Q: The target is acyl-homoserine-lactone synthase from Pseudomonadota: MQVITGPAEVLPNNLYAKVAGYRHQVFVEQLGWALHTENGMESDQFDRADTVYVVAQDDNGHISGCARLLPTSRPYLLGEIFPQLLNGLAPPCSPEVWELSRFAAVDLNGQAKMPGQFSSSGARKLLEESVACAVSHGAKRLITVSPIGVERLLSRSEYHAHRAGPPMIIGGHPIFACWIDLD

The starting nanobody, numbered sequentially along its chain, is: EVQLLESGGGEVQPGGSLRLSCAASGFTISDYAMSWYRQAPGKQREWVSTISISGGTNYAESVKGRFTISRDNAKNTLYLQMSSLRAEDTAVYYCAKSNGPPFATFILSDNLHYWGQGTLVTVKP

In silico complex, binder last:
């Protein structure tokens, strides 16, 4: 697994378009999420010039994972779309708090022999790289919008994670805002 | 309790057809994205097809044009119609209910689906 980080303009030619295609394959096609797509690519209003991406590639240069980091000093997903998950508290707005979203470590290059199931070792490495990237931008904490139970999985991986608010049922699914302390 | 019970597997000749069924209980299938996955001997589980809450369908390239996913909401049942079957389609087929929320975008867990027990499809050489 080789990892490249940075805004879309810093990424090698066409890598962002491949990330948007990968997001479509994982989140829309396989997971069935109702996200905006165009021409087999998934993007939203938070994919902008200052958005920081973490992109994992296999030995053949195919994308094997991705993550998105947004500074909370600018608009971000939890603050703009899901503020109810904070149970009446103001959304964080600090250079030391970044949002992690669009995180997936699914190897799609595994045709019939290499299935598209998540690898727990790949997910751990991608999270380590995402944390390192966020820390390099001054983050002390990450915030996420996550399915219920993610905080226990993170704790088993030695991350200090806890709820920013109680879980809520949105679109039939229990989700919550999750803090990840980086120190 | 959520339960998924697959049926309809069996042995078939190359070029043959089978229809798999997945009877769901404990939830309403139209409220979730529903999928089929398969696992060949000695291989990892792979995605086959998904039907979204809105009824949109997606297929893996290896099965596109040969397999059709559908559901009967009145019977709370998911289907996979398989045709033009090939030896490489031999696998245990699993019905899957998405546990991933339609708006959450942080996926860390390998357990984003609730799985059935599976039904074996064997395509003779």
């Amino acid at each position: 697994m080789q990892v490249i980080t940075g805004p879309a303009e810093v990424l090698p030619n066409n890598l962002y378009a491949k990330v948007a295609g990968y997001r479509h394959q994982v989140f829309v096609e396989q997971l069935g999420w109702a996200l905006h797509t165009e021409n087999g690519m998934e993007s939203d209003q938070f994919d902008r010039a200052d958005t920081v991406y973490v992109v994992a590639q296999d030995d053949n240069g195919h994308i094997s994972g991705c993550a998105r980091l947004l500074p909370t000093s600018r608009p971000y997903l939890l603050g703009e779309i899901f503020p109810q998950l904070l149970n009446g508290l103001a959304p964080p707005c600090s250079p030391e708090v970044w949002e992690l979203s669009r995180f997936a470590a699914v190897d799609l290059n595994g045709q019939a022999k290499m299935p598209g199931q998540f690898s727990s070792s790949g997910a751990r490495k991608l999270l380590e790289e995402s944390v390192a990237c966020a820390v390099s931008h001054g983050a002390k904490r990450l915030i996420t919008v996550s399915p219920i139970g993610v905080e226990r999985l993170l704790s088993r991986s030695e991350y200090h994670a806890h709820r920013a608010g109680p879980p809520m049922i949105i679109g039939g699914h229990p989700i919550f805002a999750c803090w990840i302390d980086l120190d | 309790e959520v339960q998924l019970l697959e049926s309809g597997g069996g042995e078939v000749q190359p070029g043959g057809s089978l229809r798999l069924s997945c009877a769901a209980s404990g939830f309403t299938i139209s409220d979730y994205a529903m999928s089929w996955y398969r696992q060949a001997p000695g291989k990892q589980r792979e995605w086959v097809s998904t039907i979204s809450i809105s009824g949109g369908t997606n297929y893996a390239e290896s099965v596109k044009g040969r397999f059709t996913i559908s559901r009967d909401n009145a019977k709370n049942t998911l289907y996979l119609q398989m045709s033009s079957l090939r030896a490489e389609d031999t696998a245990v087929y699993y019905c899957a209910k998405s546990n991933g929320p339609p708006f959450a975008t942080f996926i860390l867990s390998d357990n984003l689906h609730y799985w059935g027990q599976g039904t074996l499809v064997t395509v003779k050489p």

All structures and binding effects here are computed predictions, not measurements.

In the first trial, is binding gained or reduced with the binder mutation N58Y?

A: Neither; predicted binding is about the same, so the starting design stays. In CDR2, N58 rests against target E29, and tyrosine also reaches V28. That extra contact brings no evident benefit.

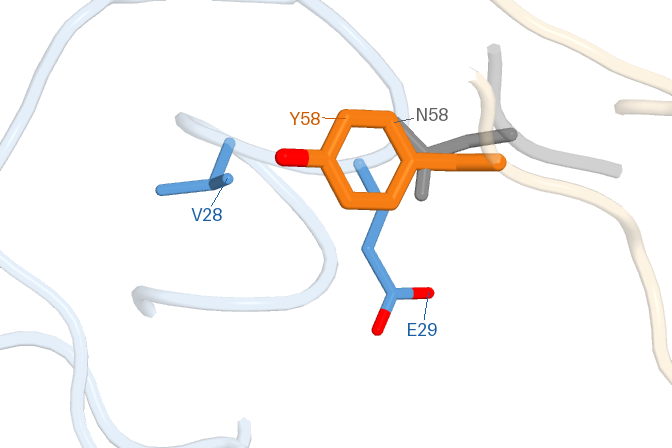
N58Y beside target V28 and E29, with the old side chain gray, the new one orange and target residues blue. The close-ups each come from a single predicted structure, whose polar contacts are dashed; only those that persist from model to model count as bonds in the text.

Q: Is A33G bad news for binding?

A: No, good news: predicted binding rises, making this the best design so far. Either residue at this CDR1 position only grazes target L31 and G32. Elsewhere, binder Q44 and W47 gain hydrogen bonds to the backbones of target G110 and E29, while binder T50 loses its bond to target Q30. Removing the methyl group may let the binder settle differently.

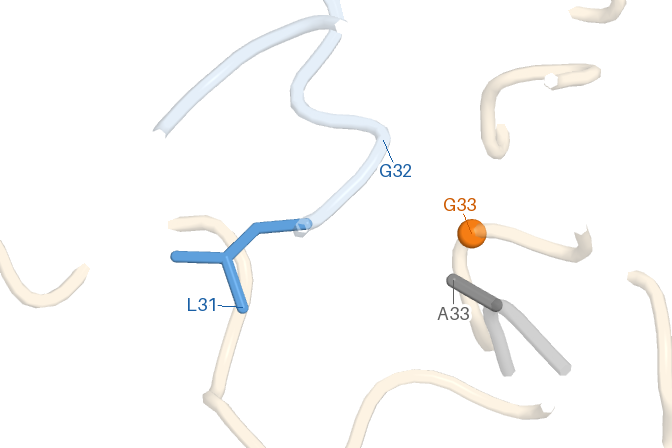
A33G with target L31 and G32.

Q: Would a variant with D31N and I53V be preferred over the best design so far?

A: Yes, it is predicted to bind far better, and both mutations carry forward. Binder position 31 keeps its backbone hydrogen bond to target H173, and position 53 still just brushes target G32. Binder S52 gains contact with target A34, while binder A104 and T105 lose some packing. These shifts don't explain so large a gain, and neither mutation can be credited alone.

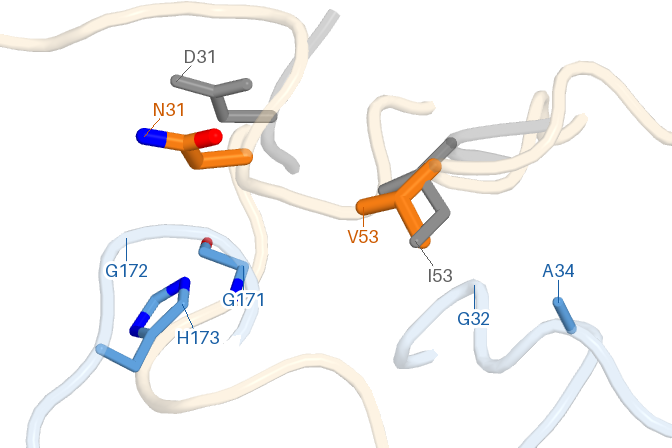
D31N and I53V with target G32, A34, G171, G172 and H173.

Q: Gain, loss or no change from S35W?

A: A large predicted loss, so serine stays. In CDR1, S35 lightly touches target E29 and Q30. With tryptophan, the complex cannot be modelled reliably, so the new contacts are unknown. There may simply be no room for the large ring.

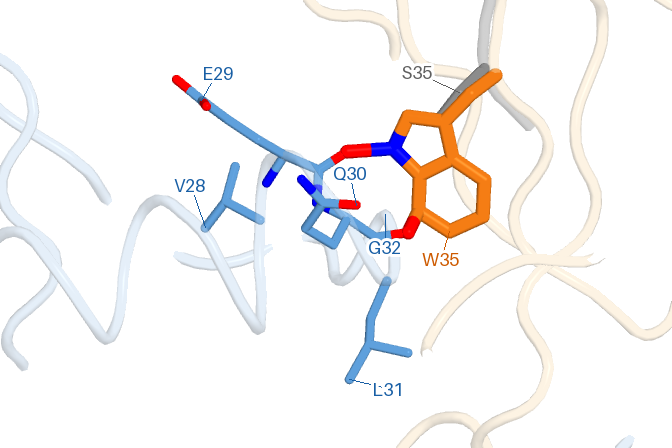
S35W beside the target stretch from V28 to G32.

Q: Does T105F make the binder stick better to the target?

A: No, it makes predicted binding worse, and threonine is kept. In CDR3, T105 lies against target V145 and P147. Phenylalanine keeps V145, leaves P147 and reaches W33, L77, F82, S101 and R102, with backbone hydrogen bonds to target R102 and F103. The contacts don't explain the loss, but they show that touching more residues need not mean fitting better.

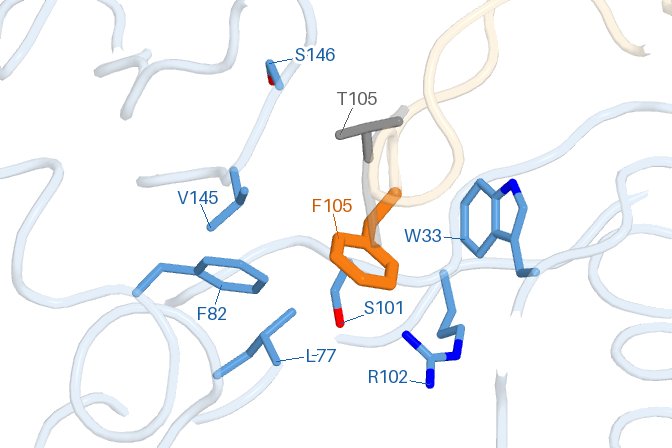
T105F among target W33, L77, F82, S101, R102 and V145.

Q: Is binding gained or reduced with N31Q and I107Y together?

A: Neither; computed binding is about level, and neither mutation is kept. Binder Q31 preserves the hydrogen bond to target H173, as expected for a bond made by the backbone. In CDR3, I107 contacts target F27 and W33 and bonds to the backbone of target F103, whereas tyrosine only skims that residue. The two mutations could each be neutral or could offset one another.

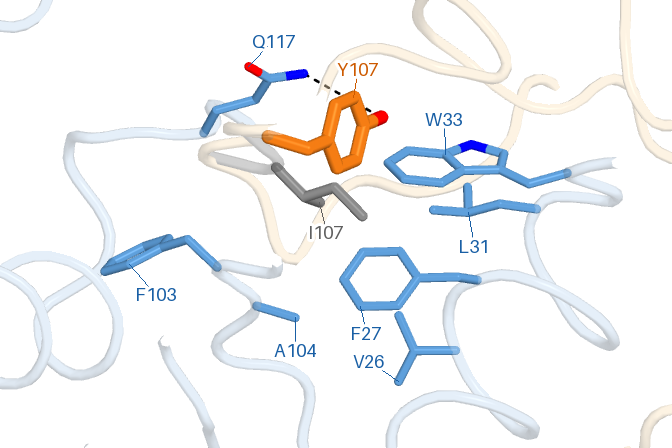
I107Y with target F27, L31, W33 and F103.

Q: Is L112K bad news for binding?

A: Yes, predicted binding suffers badly, so leucine stays. In CDR3, L112 nestles against target Q30, L31 and V106, while lysine finds no stable partner. A charged group probably suits this largely nonpolar patch poorly. New contacts elsewhere, including binder W47 with target H24, don't compensate.

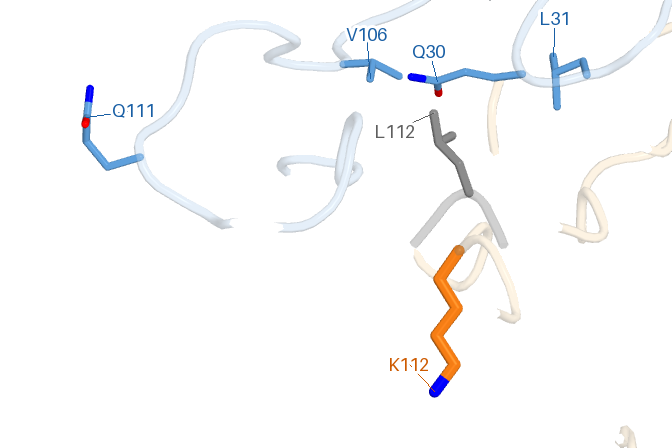
L112K with target Q30, L31, V106 and Q111.

Q: Would the S52Y variant be preferred for engaging the target?

A: No, the best design so far is predicted to bind far better and keeps its place. In CDR2, S52 sits against target G32 and A34. The tyrosine variant yields no trustworthy binding arrangement, perhaps because such a close approach to the target loop needs a small side chain.

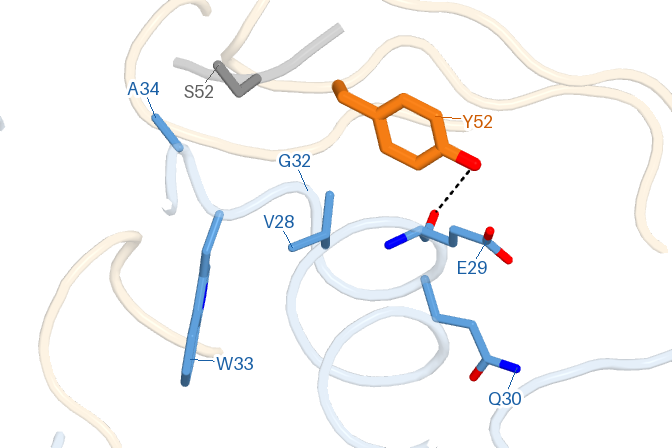
S52Y near target E29, G32, W33 and A34.

Q: Gain, loss or no change from S98E?

A: A large computed loss, and the mutation is dropped. In CDR3, S98 both touches target L31 and hydrogen-bonds to its backbone. With glutamate, the binder's placement becomes uncertain. The longer, charged side chain cannot donate a hydrogen bond as serine's hydroxyl does, and it may be costly to bury.

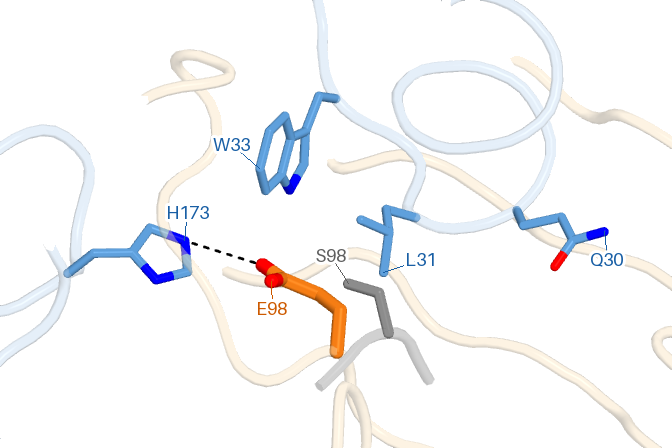
S98E with target Q30, L31, W33 and H173.

Q: Does P102W help the binder stick to the target?

A: No, predicted binding is much worse, so proline remains. In CDR3, P102 leans on target H173. Tryptophan gives that up for glancing contact with target W33 and A34, and binder L108 loses target F103. Proline's rigid ring may hold the loop in a shape that also serves its neighbours.

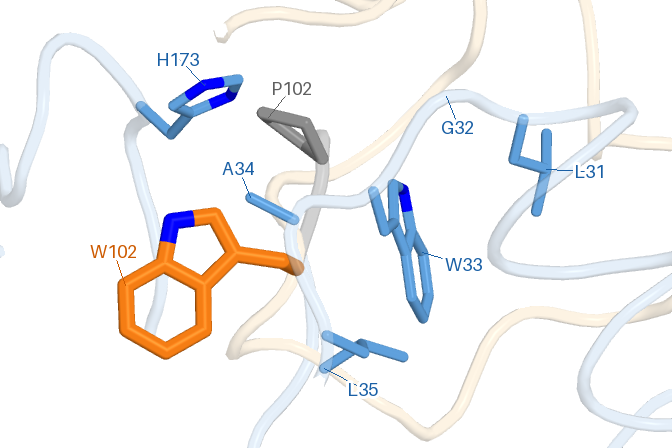
P102W with target W33, A34 and H173.

Q: Is binding gained or reduced with S98L plus G100S?

A: Greatly reduced in the prediction, so neither carries forward. Binder L98 still touches target L31 but loses the hydrogen bond to its backbone. Binder position 100 trades a faint contact with target H173 for a hydrogen bond to target W33. Losing the hydroxyl at 98 or glycine's flexibility at 100 could be responsible; this trial cannot separate them.

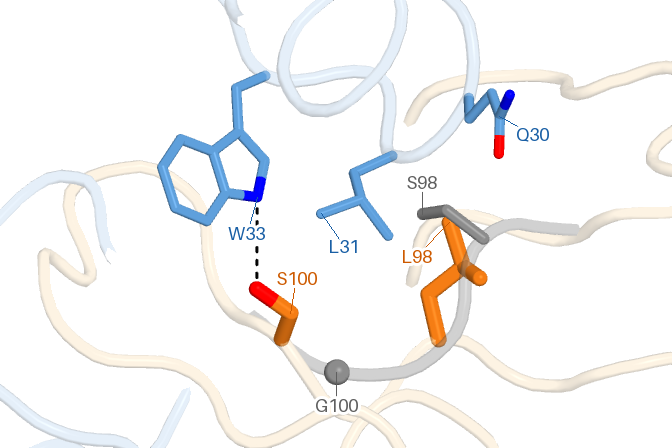
S98L and G100S with target Q30, L31 and W33.

Q: Is D110L bad news for binding?

A: No, predicted binding rises, and this becomes the best design so far. In CDR3, D110 contacts target F118. Leucine packs against both L31 and F118 and forms a backbone-to-backbone hydrogen bond with the latter. A nonpolar side chain plausibly suits these hydrophobic residues better than a carboxylate does. Nearby, binder F106 gains a hydrogen bond to target S146, and binder I107 moves from target W33 to P147.

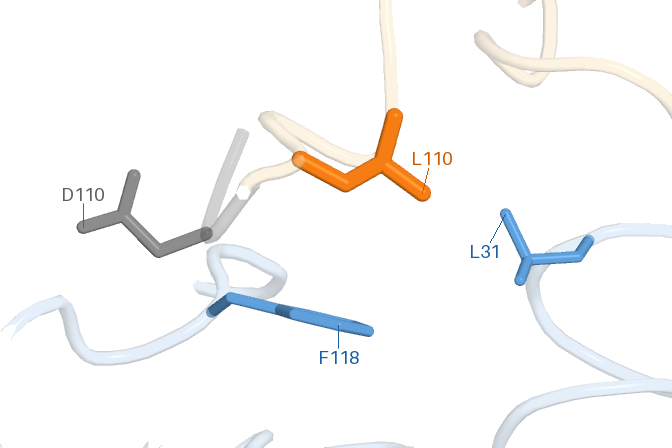
D110L with target L31 and F118, the old binder laid onto the new pose.

Q: Would the H113T variant be preferred over that design?

A: No, the best design so far is expected to bind better, so histidine stays. In CDR3, H113 presses against target Q30 and hydrogen-bonds to its backbone. Threonine hardly reaches Q30, probably because it is shorter. Binder W47 and V53 also lose hydrogen bonds to target E29 and G32.

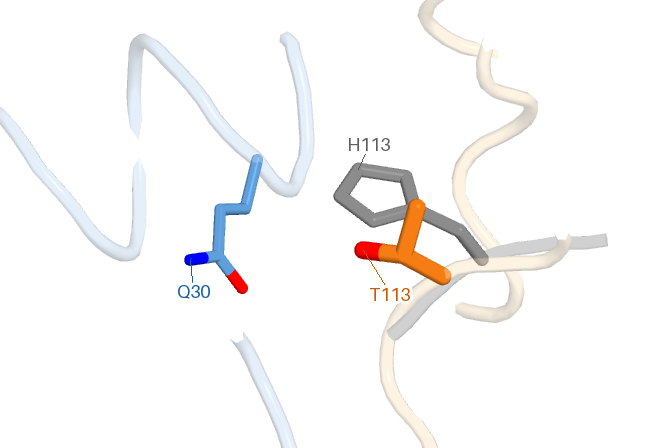
H113T beside target Q30.

Q: Gain, loss or no change from I107V?

A: A predicted loss, and isoleucine is retained. Binder I107 lies against target P147, whereas valine contacts target W33. Binder F106 loses its hydrogen bonds to target V145 and S146, and binder L110 loses target L31. Trimming a single carbon seems enough to reseat this part of CDR3.

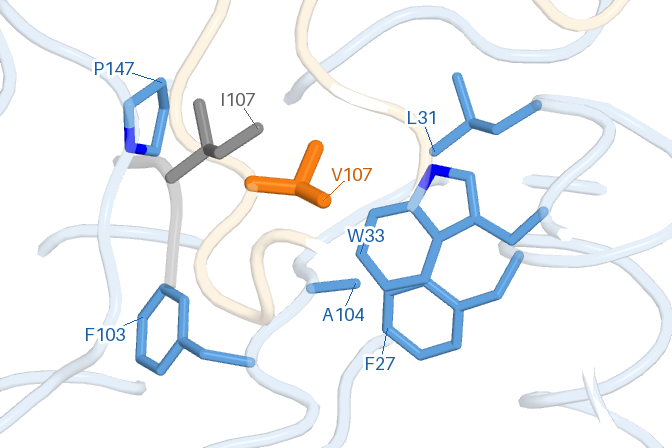
I107V with target L31, W33, F103 and P147.

Q: Does P101H make the binder stick better?

A: No, modelled binding is worse, so proline stays. In CDR3, P101 fits against target P147, H173 and I175, and histidine keeps only P147. The compact, nonpolar proline ring probably matches this surface better than a larger, polar one.

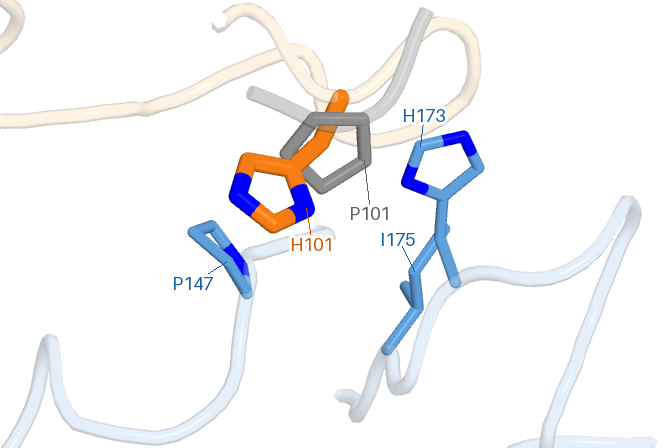
P101H with target P147, H173 and I175.

Q: Is binding gained or reduced with S98Y?

A: Predicted binding is sharply reduced, and serine remains. Tyrosine keeps contact with target L31 and adds packing and a hydrogen bond with W33, but loses the bond to L31's backbone. Binder W47 and V53 lose their bonds to the target backbone too, although binder T50 gains one. Together with the glutamate and leucine variants, this suggests the position needs a small hydrogen-bond donor.

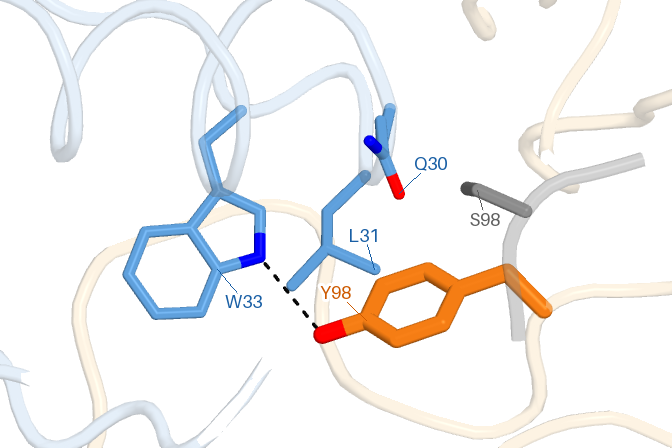
S98Y with target Q30, L31 and W33.

Q: Is N58L bad news for binding?

A: No, it's neutral news: predicted binding is about unchanged, and asparagine stays. Binder N58 only grazes target H24 and V28, while leucine makes fuller contact with V28. As with tyrosine here, the added packing seems to matter little.

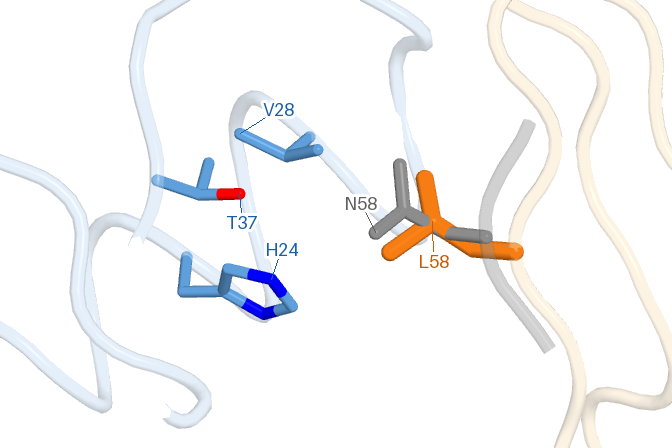
N58L with target H24, V28 and T37.

Q: Which design ranks best overall?

A: The one carrying D31N, A33G, I53V and D110L. It is predicted to bind far better than the starting design, and its interface is modelled with confidence. Its sequence is: EVQLLESGGGEVQPGGSLRLSCAASGFTISNYGMSWYRQAPGKQREWVSTISVSGGTNYAESVKGRFTISRDNAKNTLYLQMSSLRAEDTAVYYCAKSNGPPFATFILSLNLHYWGQGTLVTVKP

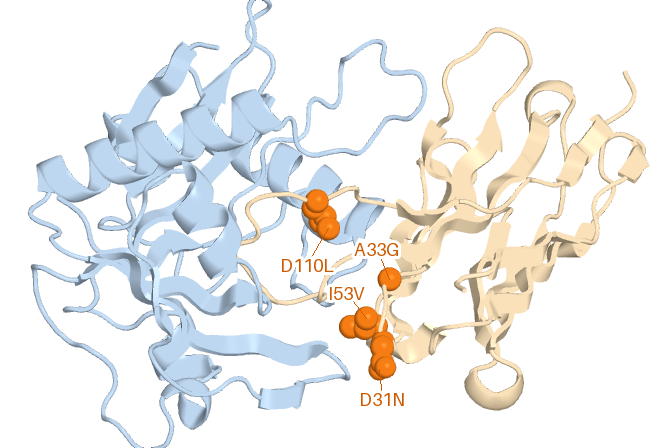
The whole final complex, with the target pale blue, the binder pale orange and side chains that differ from the start as orange spheres.

Q: What does this target want from a binder?

A: The predictions favor a largely hydrophobic CDR3 secured by backbone hydrogen bonds. Binder P101, P102 and F103 gather around target H173, and both prolines outperform their replacements. Binder T105 and F106 bond to the target backbone, while F106 and L108 cover a nonpolar surface that includes target F103 and L154. Binder F103, F106 and L108 are never varied, so their roles rest on contacts alone. Isoleucine is preferred to valine at binder position 107, and leucine to the charged residues tried at 110 and 112, which face target L31 and F118.

They also favor hydrogen bonds to the target backbone from E29 to G32, supplied by binder W47, T50, V53, S98 and H113. Small binder residues do best near this stretch: glycine at 33 and serine at 35, 52 and 98. Binder N31 and V53 are favored as a pair, and position 58 tolerates both alternatives tried.

The predictions argue against bulky rings at binder positions 35, 52, 98, 102 and 105, and against burying charge at 98, 110 or 112. Extra contacts alone are a poor guide to predicted binding, especially when existing bonds to the target backbone are lost.